# Side-chain replacements in a minibinder against a TIGR00725 family protein

The target is a bacterial protein of the TIGR00725 family, or possibly one domain of it.

Target sequence: MDTGTVPLSRTIVGIMGSHRDDAPCLDEAALLGEAVARRGHVLLTGGGTGVMRAASEGAARAGGLVIGILPDSRGNSRPGYPNEFVHIPVYTGMGYARNAINAKTPHVIIALSGSWGTLSEIALALNEGMPVISLDAPFVEPSPGAPLYNASSVEEVLELLDRFLPPANSESA

Starting minibinder, 75 residues: SAYLERQLSYQRQLMKRYADWKAEAEKKVESGEITQAEFEDGVEERELALAVVASNYANSSGLTLAEFMDLVLAG

The predicted pose of the binder on its target:
Amino acid sequence: MDTGTVPLSRTIVGIMGSHRDDAPCLDEAALLGEAVARRGHVLLTGGGTGVMRAASEGAARAGGLVIGILPDSRGNSRPGYPNEFVHIPVYTGMGYARNAINAKTPHVIIALSGSWGTLSEIALALNEGMPVISLDAPFVEPSPGAPLYNASSVEEVLELLDRFLPPANSESA
Amino acid sequence: SAYLERQLSYQRQLMKRYADWKAEAEKKVESGEITQAEFEDGVEERELALAVVASNYANSSGLTLAEFMDLVLAG
């Protein structure tokens, strides 16, 4: 009944990282996806393989909503895009330029390892003033005052996440 | 300033990493280890990332992209 303390729109957490199935941080990605979902946040990824799939799986198995922002058009997608855990696929047809959507849509981004695509997403997000929490992600030389935070564990990532984003289902007590 | 110098240095490092990758990837195309399409995909990804990073630094320094890149290339 009283929804005055619950946001009308959902908080979105981005998890970014390598598409490779042998990438580092796959276990961390799944744990973080699960944790994002349990906090009542929506998970956003690039919708593909590797870190994206692992995070999507963790969130979906925990009952969370998963958005995937895809580089291709519907009907002409590369293998594994979207992965099977994406609930809402967004077909952009933008190729690598779609990384800008990944970087600008979330309220907080968690970057897990990765390479040039992840590096560009970090840079774009920081330019928007969006908090970026890095766990083994590519180094990006920050501009003054950029909200880049380095974490060394899933636990530290979640501590930082909770500082920026209260759980979406905040109790009215 | 010290921030701009670090950003210029970082941009030059990324450009060197790209150049080194590209030279090695060209050899892999010649050997058949990767396809021409895979090579072109890798070029697109990296060149866009380089442009994004340069644009962000230019913006934070109050420079146009062209002005920032002039400084990068002058070092």

The target site combines a helical surface, including Y96, W116, L119, S120, A123, L124 and N127, with a loop running from F139 to P144. Binder helix 1 lies against the loop and W116, while helix 2 crosses the helical surface and also reaches the loop. Below, residues numbered 96 or higher are the target's, and the rest are the binder's.

All structures and outcomes come from computed predictions of the interface, not from measurement. Each variant is built on the running best, initially the starting design.

## Y10H

If Y10H is tested, it is predicted to come out ahead of the starting design. On helix 1, Y10 hydrogen-bonds to the backbone of target F139 and rests against F139, V140 and E141. Histidine keeps only the F139 interactions, but binder Q7 gains a hydrogen bond to the E141 backbone, and Y3 reaches S143. The smaller ring may let its neighbours settle against the loop. Y10H is carried forward.

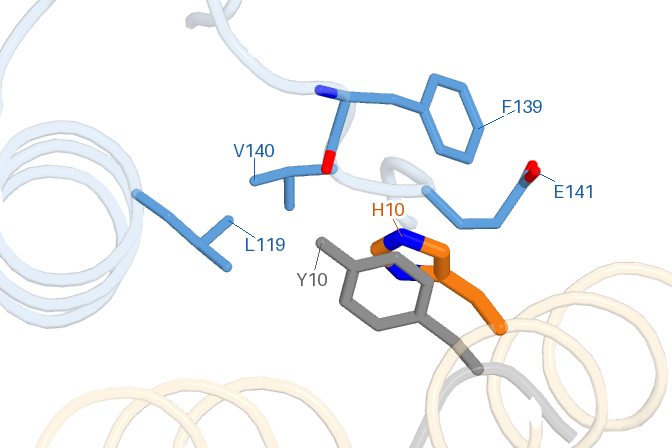
Y10H, with the old side chain in gray, the new one in orange, and target L119, F139, V140 and E141 in blue. Only one of the repeated predictions is pictured each time, with dashes for its possible hydrogen bonds; some don't hold up in repeat predictions, and the text doesn't count them.

## Y57V

The predicted effect of Y57V on affinity is strongly detrimental. From helix 2, Y57 lies against target V140 and E141 and hydrogen-bonds to the E141 backbone. Valine, probably too short to reach, makes no lasting contact. Binder V53 also loses L119, and N56 its hydrogen bond to N127. Y57 stays.

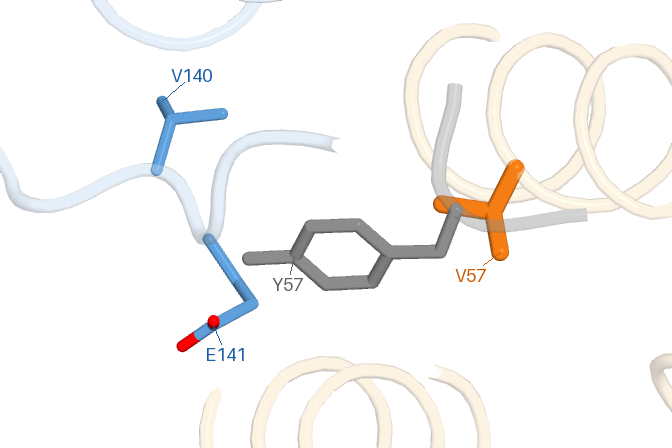
Y57V beside target V140 and E141.

## S55H

The modelled effect of S55H on binding, judged against the running best, is neutral. Serine and histidine both merely graze target N127 from helix 2, so the ring appears to add nothing. S55 stays.

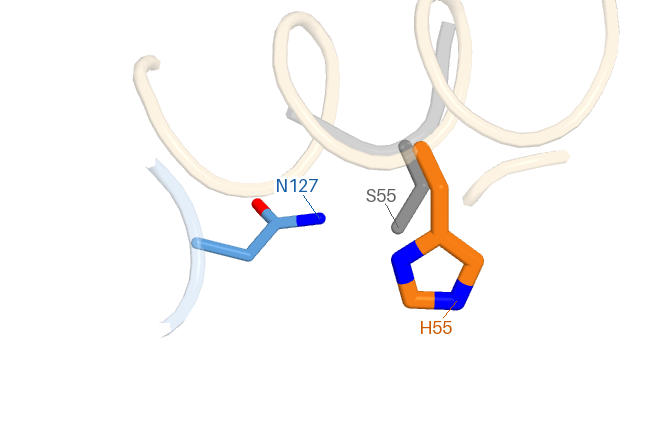
S55H beside target N127.

## D41M/L48M

For the D41M/L48M variant, predicted binding is on par with that of the running best. On helix 2, M41 still touches target Y96 but lacks the aspartate's hydrogen bond, while M48 extends from Y96 to A97. Binder H10 loses its bond to F139. Gains and losses may cancel, or each may matter little. Neither replacement is kept.

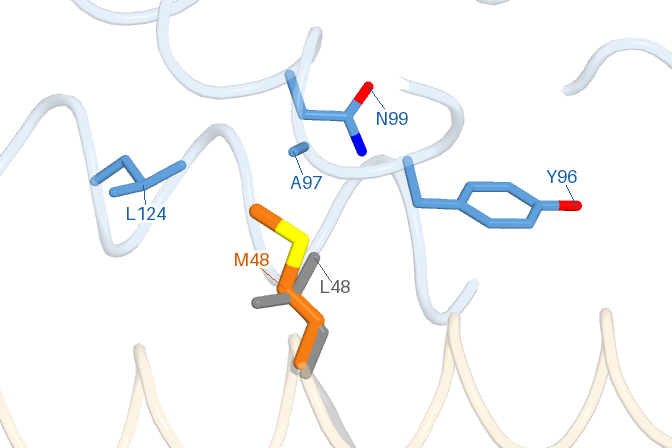
L48M with target Y96, A97, N99 and L124.

## Y3R/H10Y

What Y3R/H10Y is expected to do to binding is weaken it greatly. Near the start of helix 1, R3 keeps target P144 but loses S143, and the restored Y10 meets V140 instead of F139. Binder Y57 gives up E141 and bonds to the V140 backbone, while S60 gains S143. This rearranged hold on the loop may explain the loss, though the variant cannot apportion it between the replacements. Both are dropped.

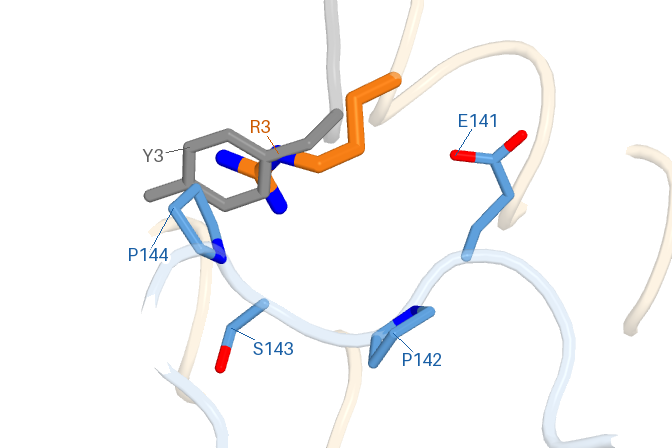
Y3R with target E141, P142, S143 and P144.

## Y3F

The Y3F replacement is predicted to be neutral for affinity. Phenylalanine covers target S143 and P144 as tyrosine does, suggesting that the hydroxyl is dispensable. The hydrogen bond from binder H10 to F139 again disappears without evident cost. Y3 stays.

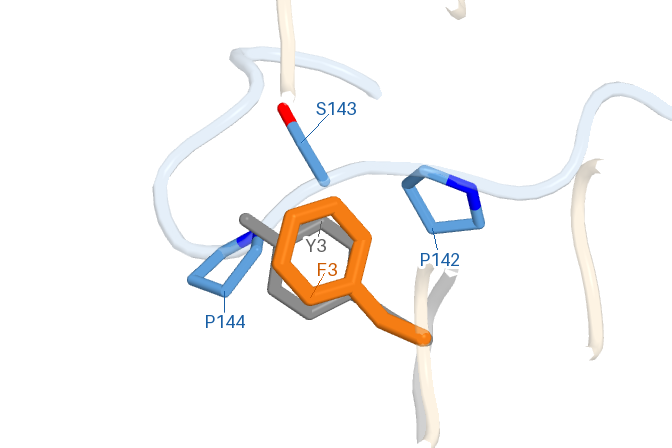
Y3F with target P142, S143 and P144.

## S60D

If tested, S60D is expected to come out level with the running best. On helix 2, S60 only brushes target S143, whereas aspartate sits against it and forms a hydrogen bond. The cost of drawing a charged group out of water may offset that gain. S60 stays.

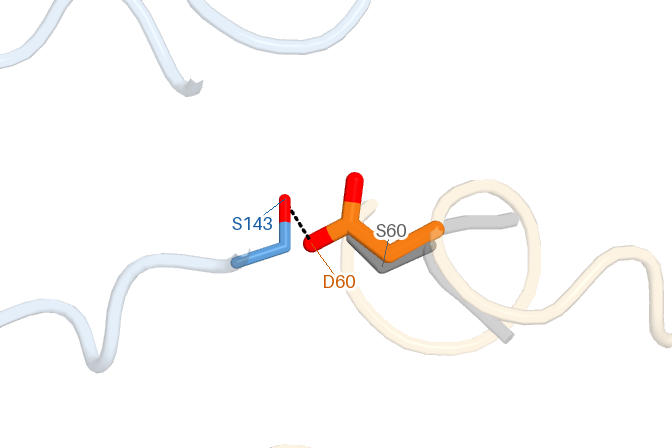
S60D beside target S143.

## E45F/N59H

The computed effect of E45F/N59H on affinity is severely detrimental. On helix 2, E45 touches target Y96 and W116 and hydrogen-bonds to the G117 backbone, while N59 hardly reaches N127. The variant cannot be placed reliably on the target, so its contacts are unknown. Phenylalanine cannot supply the glutamate's hydrogen bond, which is one possible cause. Both replacements are dropped.

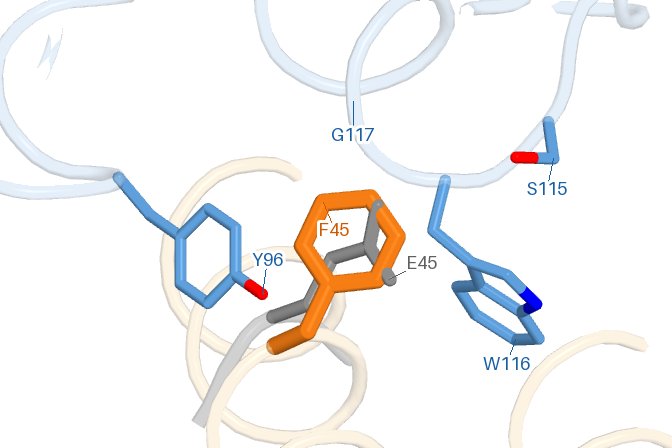
E45F with target Y96, S115, W116 and G117.

## R46L/V53E

Judged against the running best, the effect of R46L/V53E is a large reduction in predicted binding. Beforehand, these helix 2 residues lie against target W116 and L119, respectively. Afterwards, no trustworthy arrangement of the complex emerges. A charge beside nonpolar L119 could be costly, as could removing arginine from the tryptophan ring. Neither replacement is kept.

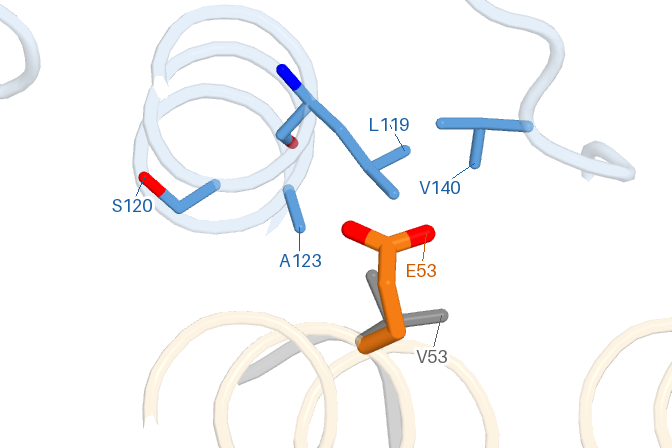
V53E, laid onto the earlier design's pose, with target L119, S120, A123 and V140.

## E47Q/L48F

For the E47Q/L48F variant, predicted binding is stronger than that of the running best. Position 47 on helix 2 has no stable target contact as either residue. L48 touches only target Y96, but F48 spans Y96, A97, S120 and L124. Binder N56 shifts from N127 to A123, N59 gains a hydrogen bond to N127, and H10 loses its bond to F139.

The broad ring plausibly fills the space between the target helices better, although neither replacement is tried alone. Both are carried forward.

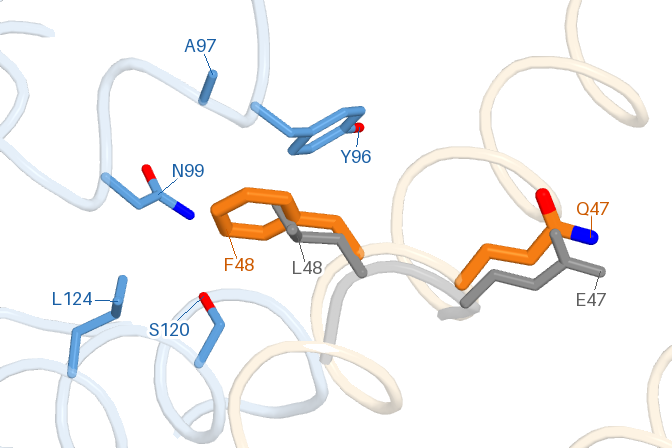
L48F and E47Q with target Y96, A97, N99, S120 and L124.

## Y3I

What Y3I does to modelled binding is leave it about as it is. Isoleucine retains target P144 but lets go of S143, and binder N56 loses A123. Position 3 thus seems not to need an aromatic ring. Y3 stays.

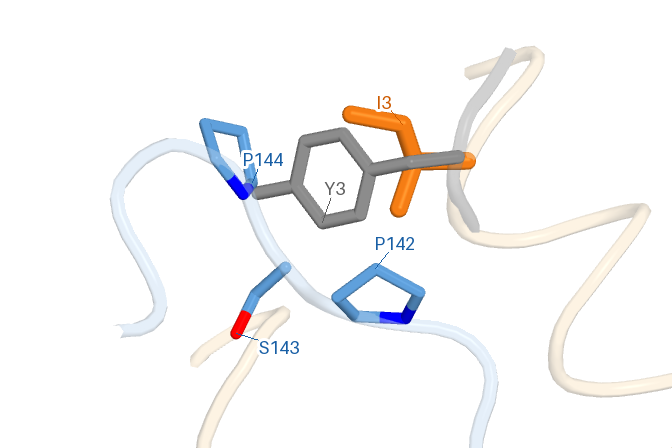
Y3I with target P142, S143 and P144.

## L14Q/Y57E

The L14Q/Y57E pair sharply reduces predicted affinity. On helix 1, Q14 keeps the leucine's contacts with target W116 and L119, but brings a polar amide to that hydrophobic patch. E57 loses the tyrosine's hold on V140 and E141, and may be repelled by the latter. Binder Q7 loses its E141 bond and F48 loses L124, though H10 regains its F139 bond.

The result echoes Y57V, but Q14 may contribute. Both replacements are dropped.

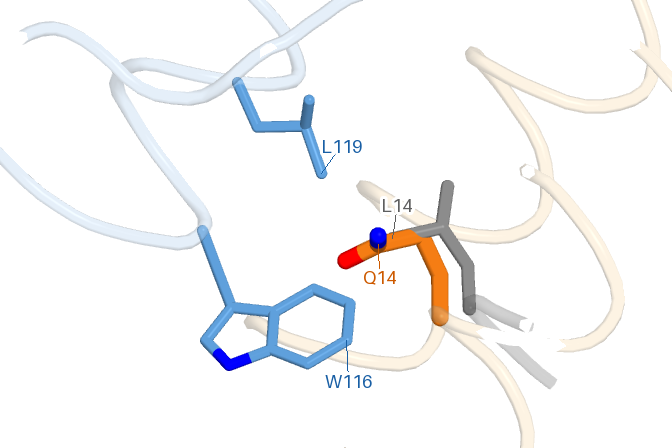
L14Q beside target W116 and L119.

## H10Y

If H10Y is tested, it is predicted to fall far behind the running best. Histidine rests on target F139, whereas tyrosine moves onto V140. Binder Y57 loses V140, and N56 loses A123. The larger ring may compete with Y57 for the loop, and this reversion could account for much of the Y3R/H10Y result. H10 stays.

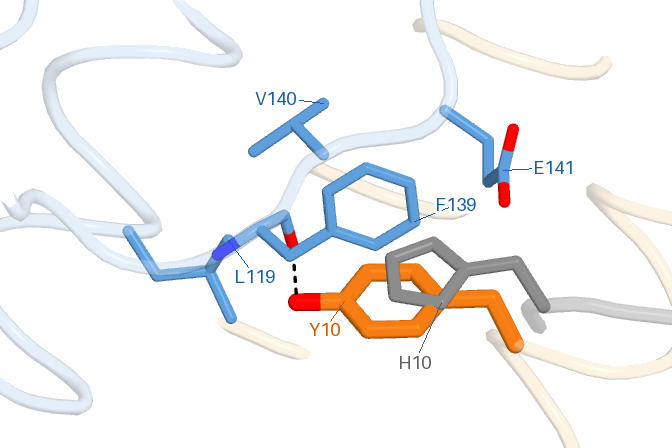
H10Y with target L119, F139, V140 and E141.

## V52S

The expected effect of V52S on affinity is beneficial. In the middle of helix 2, serine touches target S120 and L124 just as valine does. The difference appears a turn away, where binder S55 and N56 both gain hydrogen bonds to N127. A smaller side chain may let the helix seat more closely. V52S is carried forward.

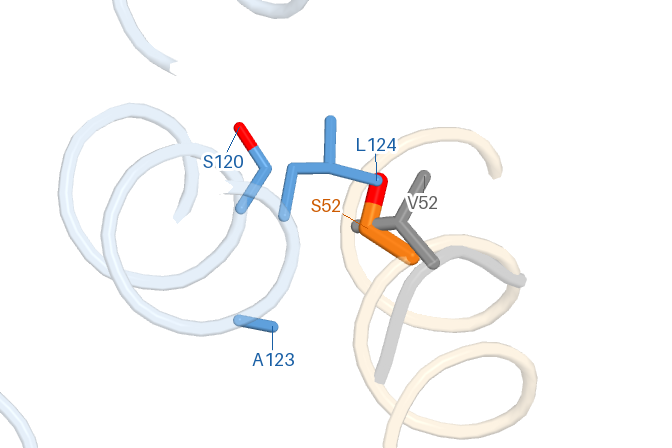
V52S with target S120, A123 and L124.

## R6I

The effect of R6I on computed binding, relative to the running best, is a large reduction. On helix 1, R6 forms a salt bridge with target E141. Isoleucine still touches E141 but cannot pair with its charge, which is the likeliest reason for the loss. R6 stays.

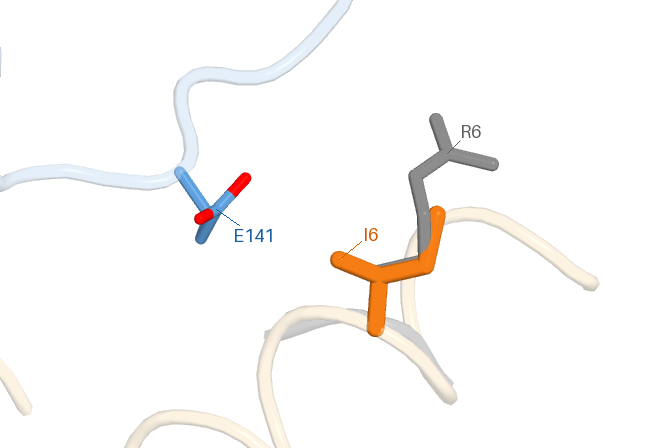
R6I beside target E141.

## D41M/A49N

For the D41M/A49N variant, modelled binding is far weaker than that of the running best. M41 loses the hydrogen bond and most of the contact with target Y96. On helix 2, A49 simply rests on W116, while N49 adds hydrogen bonds to S120 and the W116 backbone. Binder E45, however, loses W116.

Since D41M is tolerated alongside L48M, crowding by asparagine is a reasonable suspect, despite its new bonds. Neither replacement is kept.

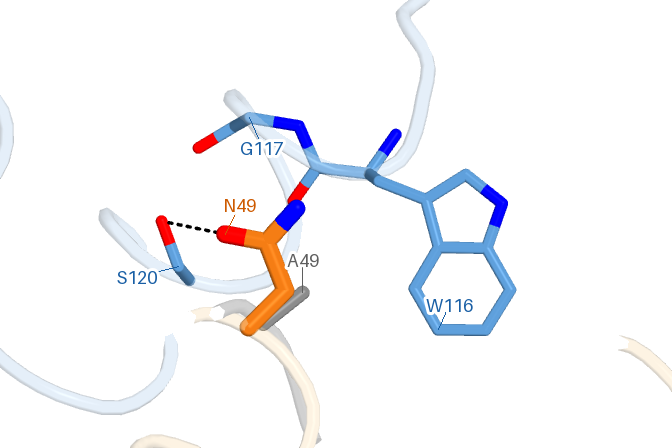
A49N with target W116, G117 and S120.

## S52V/N59H

What S52V/N59H is predicted to do to binding is weaken it. Position 52 still meets target S120 and L124, and histidine at 59 skims N127 as asparagine does. Binder S55 loses its hydrogen bond to N127. This fits a partial undoing of the changes seen with V52S, although H59 may play a part. Both replacements are dropped.

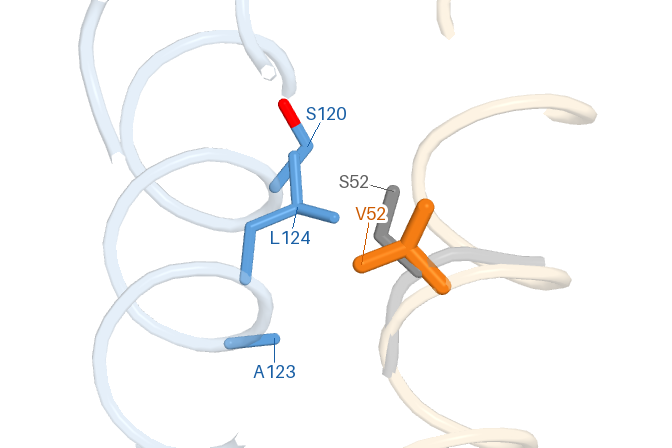
S52V with target S120, A123 and L124.

## E44P/Y57W

The E44P/Y57W pair greatly reduces computed affinity. E44 lies against target Y96, which proline scarcely reaches. W57 loses the tyrosine's backbone hydrogen bond and only grazes V140 and E141. Binder Y3, H10 and E45 gain interactions, but Q7, H10 and D41 lose their close fit against E141, F139 and Y96, respectively.

Proline may distort helix 2, and tryptophan may fit the loop poorly. Neither replacement is kept.

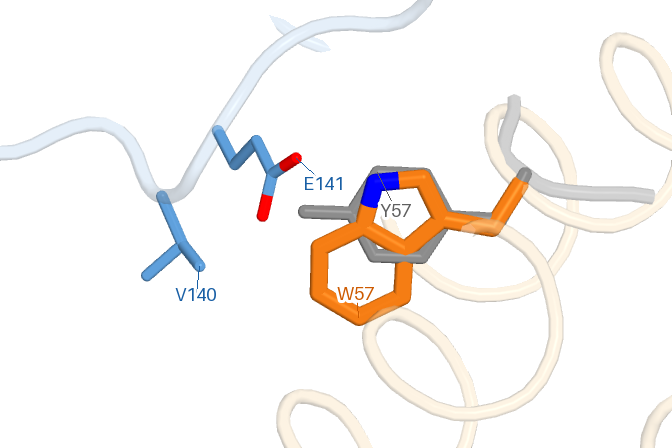
Y57W beside target V140 and E141.

## Y10H/E47Q/L48F/V52S

The overall best design carries these four replacements. It is predicted to bind far better than the starting design, and its interface is modelled with confidence.

Final sequence: SAYLERQLSHQRQLMKRYADWKAEAEKKVESGEITQAEFEDGVEERQFALASVASNYANSSGLTLAEFMDLVLAG

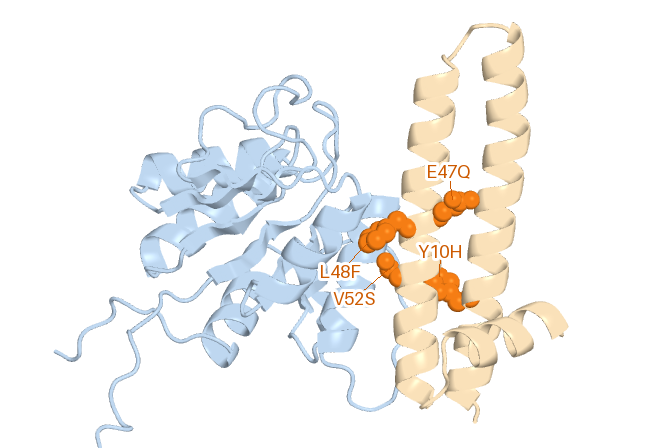
The final complex, with the target in pale blue, the binder in pale orange, and Y10H, E47Q, L48F and V52S as orange spheres.

## What this target wants from a binder

At the target loop, the predictions favor a positive charge at binder position 6 to pair with E141, histidine over tyrosine at 10, and tyrosine at 57 to cover V140 and bond to the E141 backbone.

On the helical surface, they favor phenylalanine at 48, seen only together with Q47, and a small serine at 52, with S55 and N56 bonding to target N127. They also support keeping L14, E45, R46, a small A49 and a nonpolar V53 around target W116 and L119, though that evidence comes from paired replacements.

The predictions argue against removing the salt bridge or replacing Y57 and, less certainly, against polar groups beside target L119, bulk at 49 and proline in helix 2. Y3F, Y3I, S55H and S60D are tolerated without benefit, and an added hydrogen bond does not by itself ensure better predicted binding.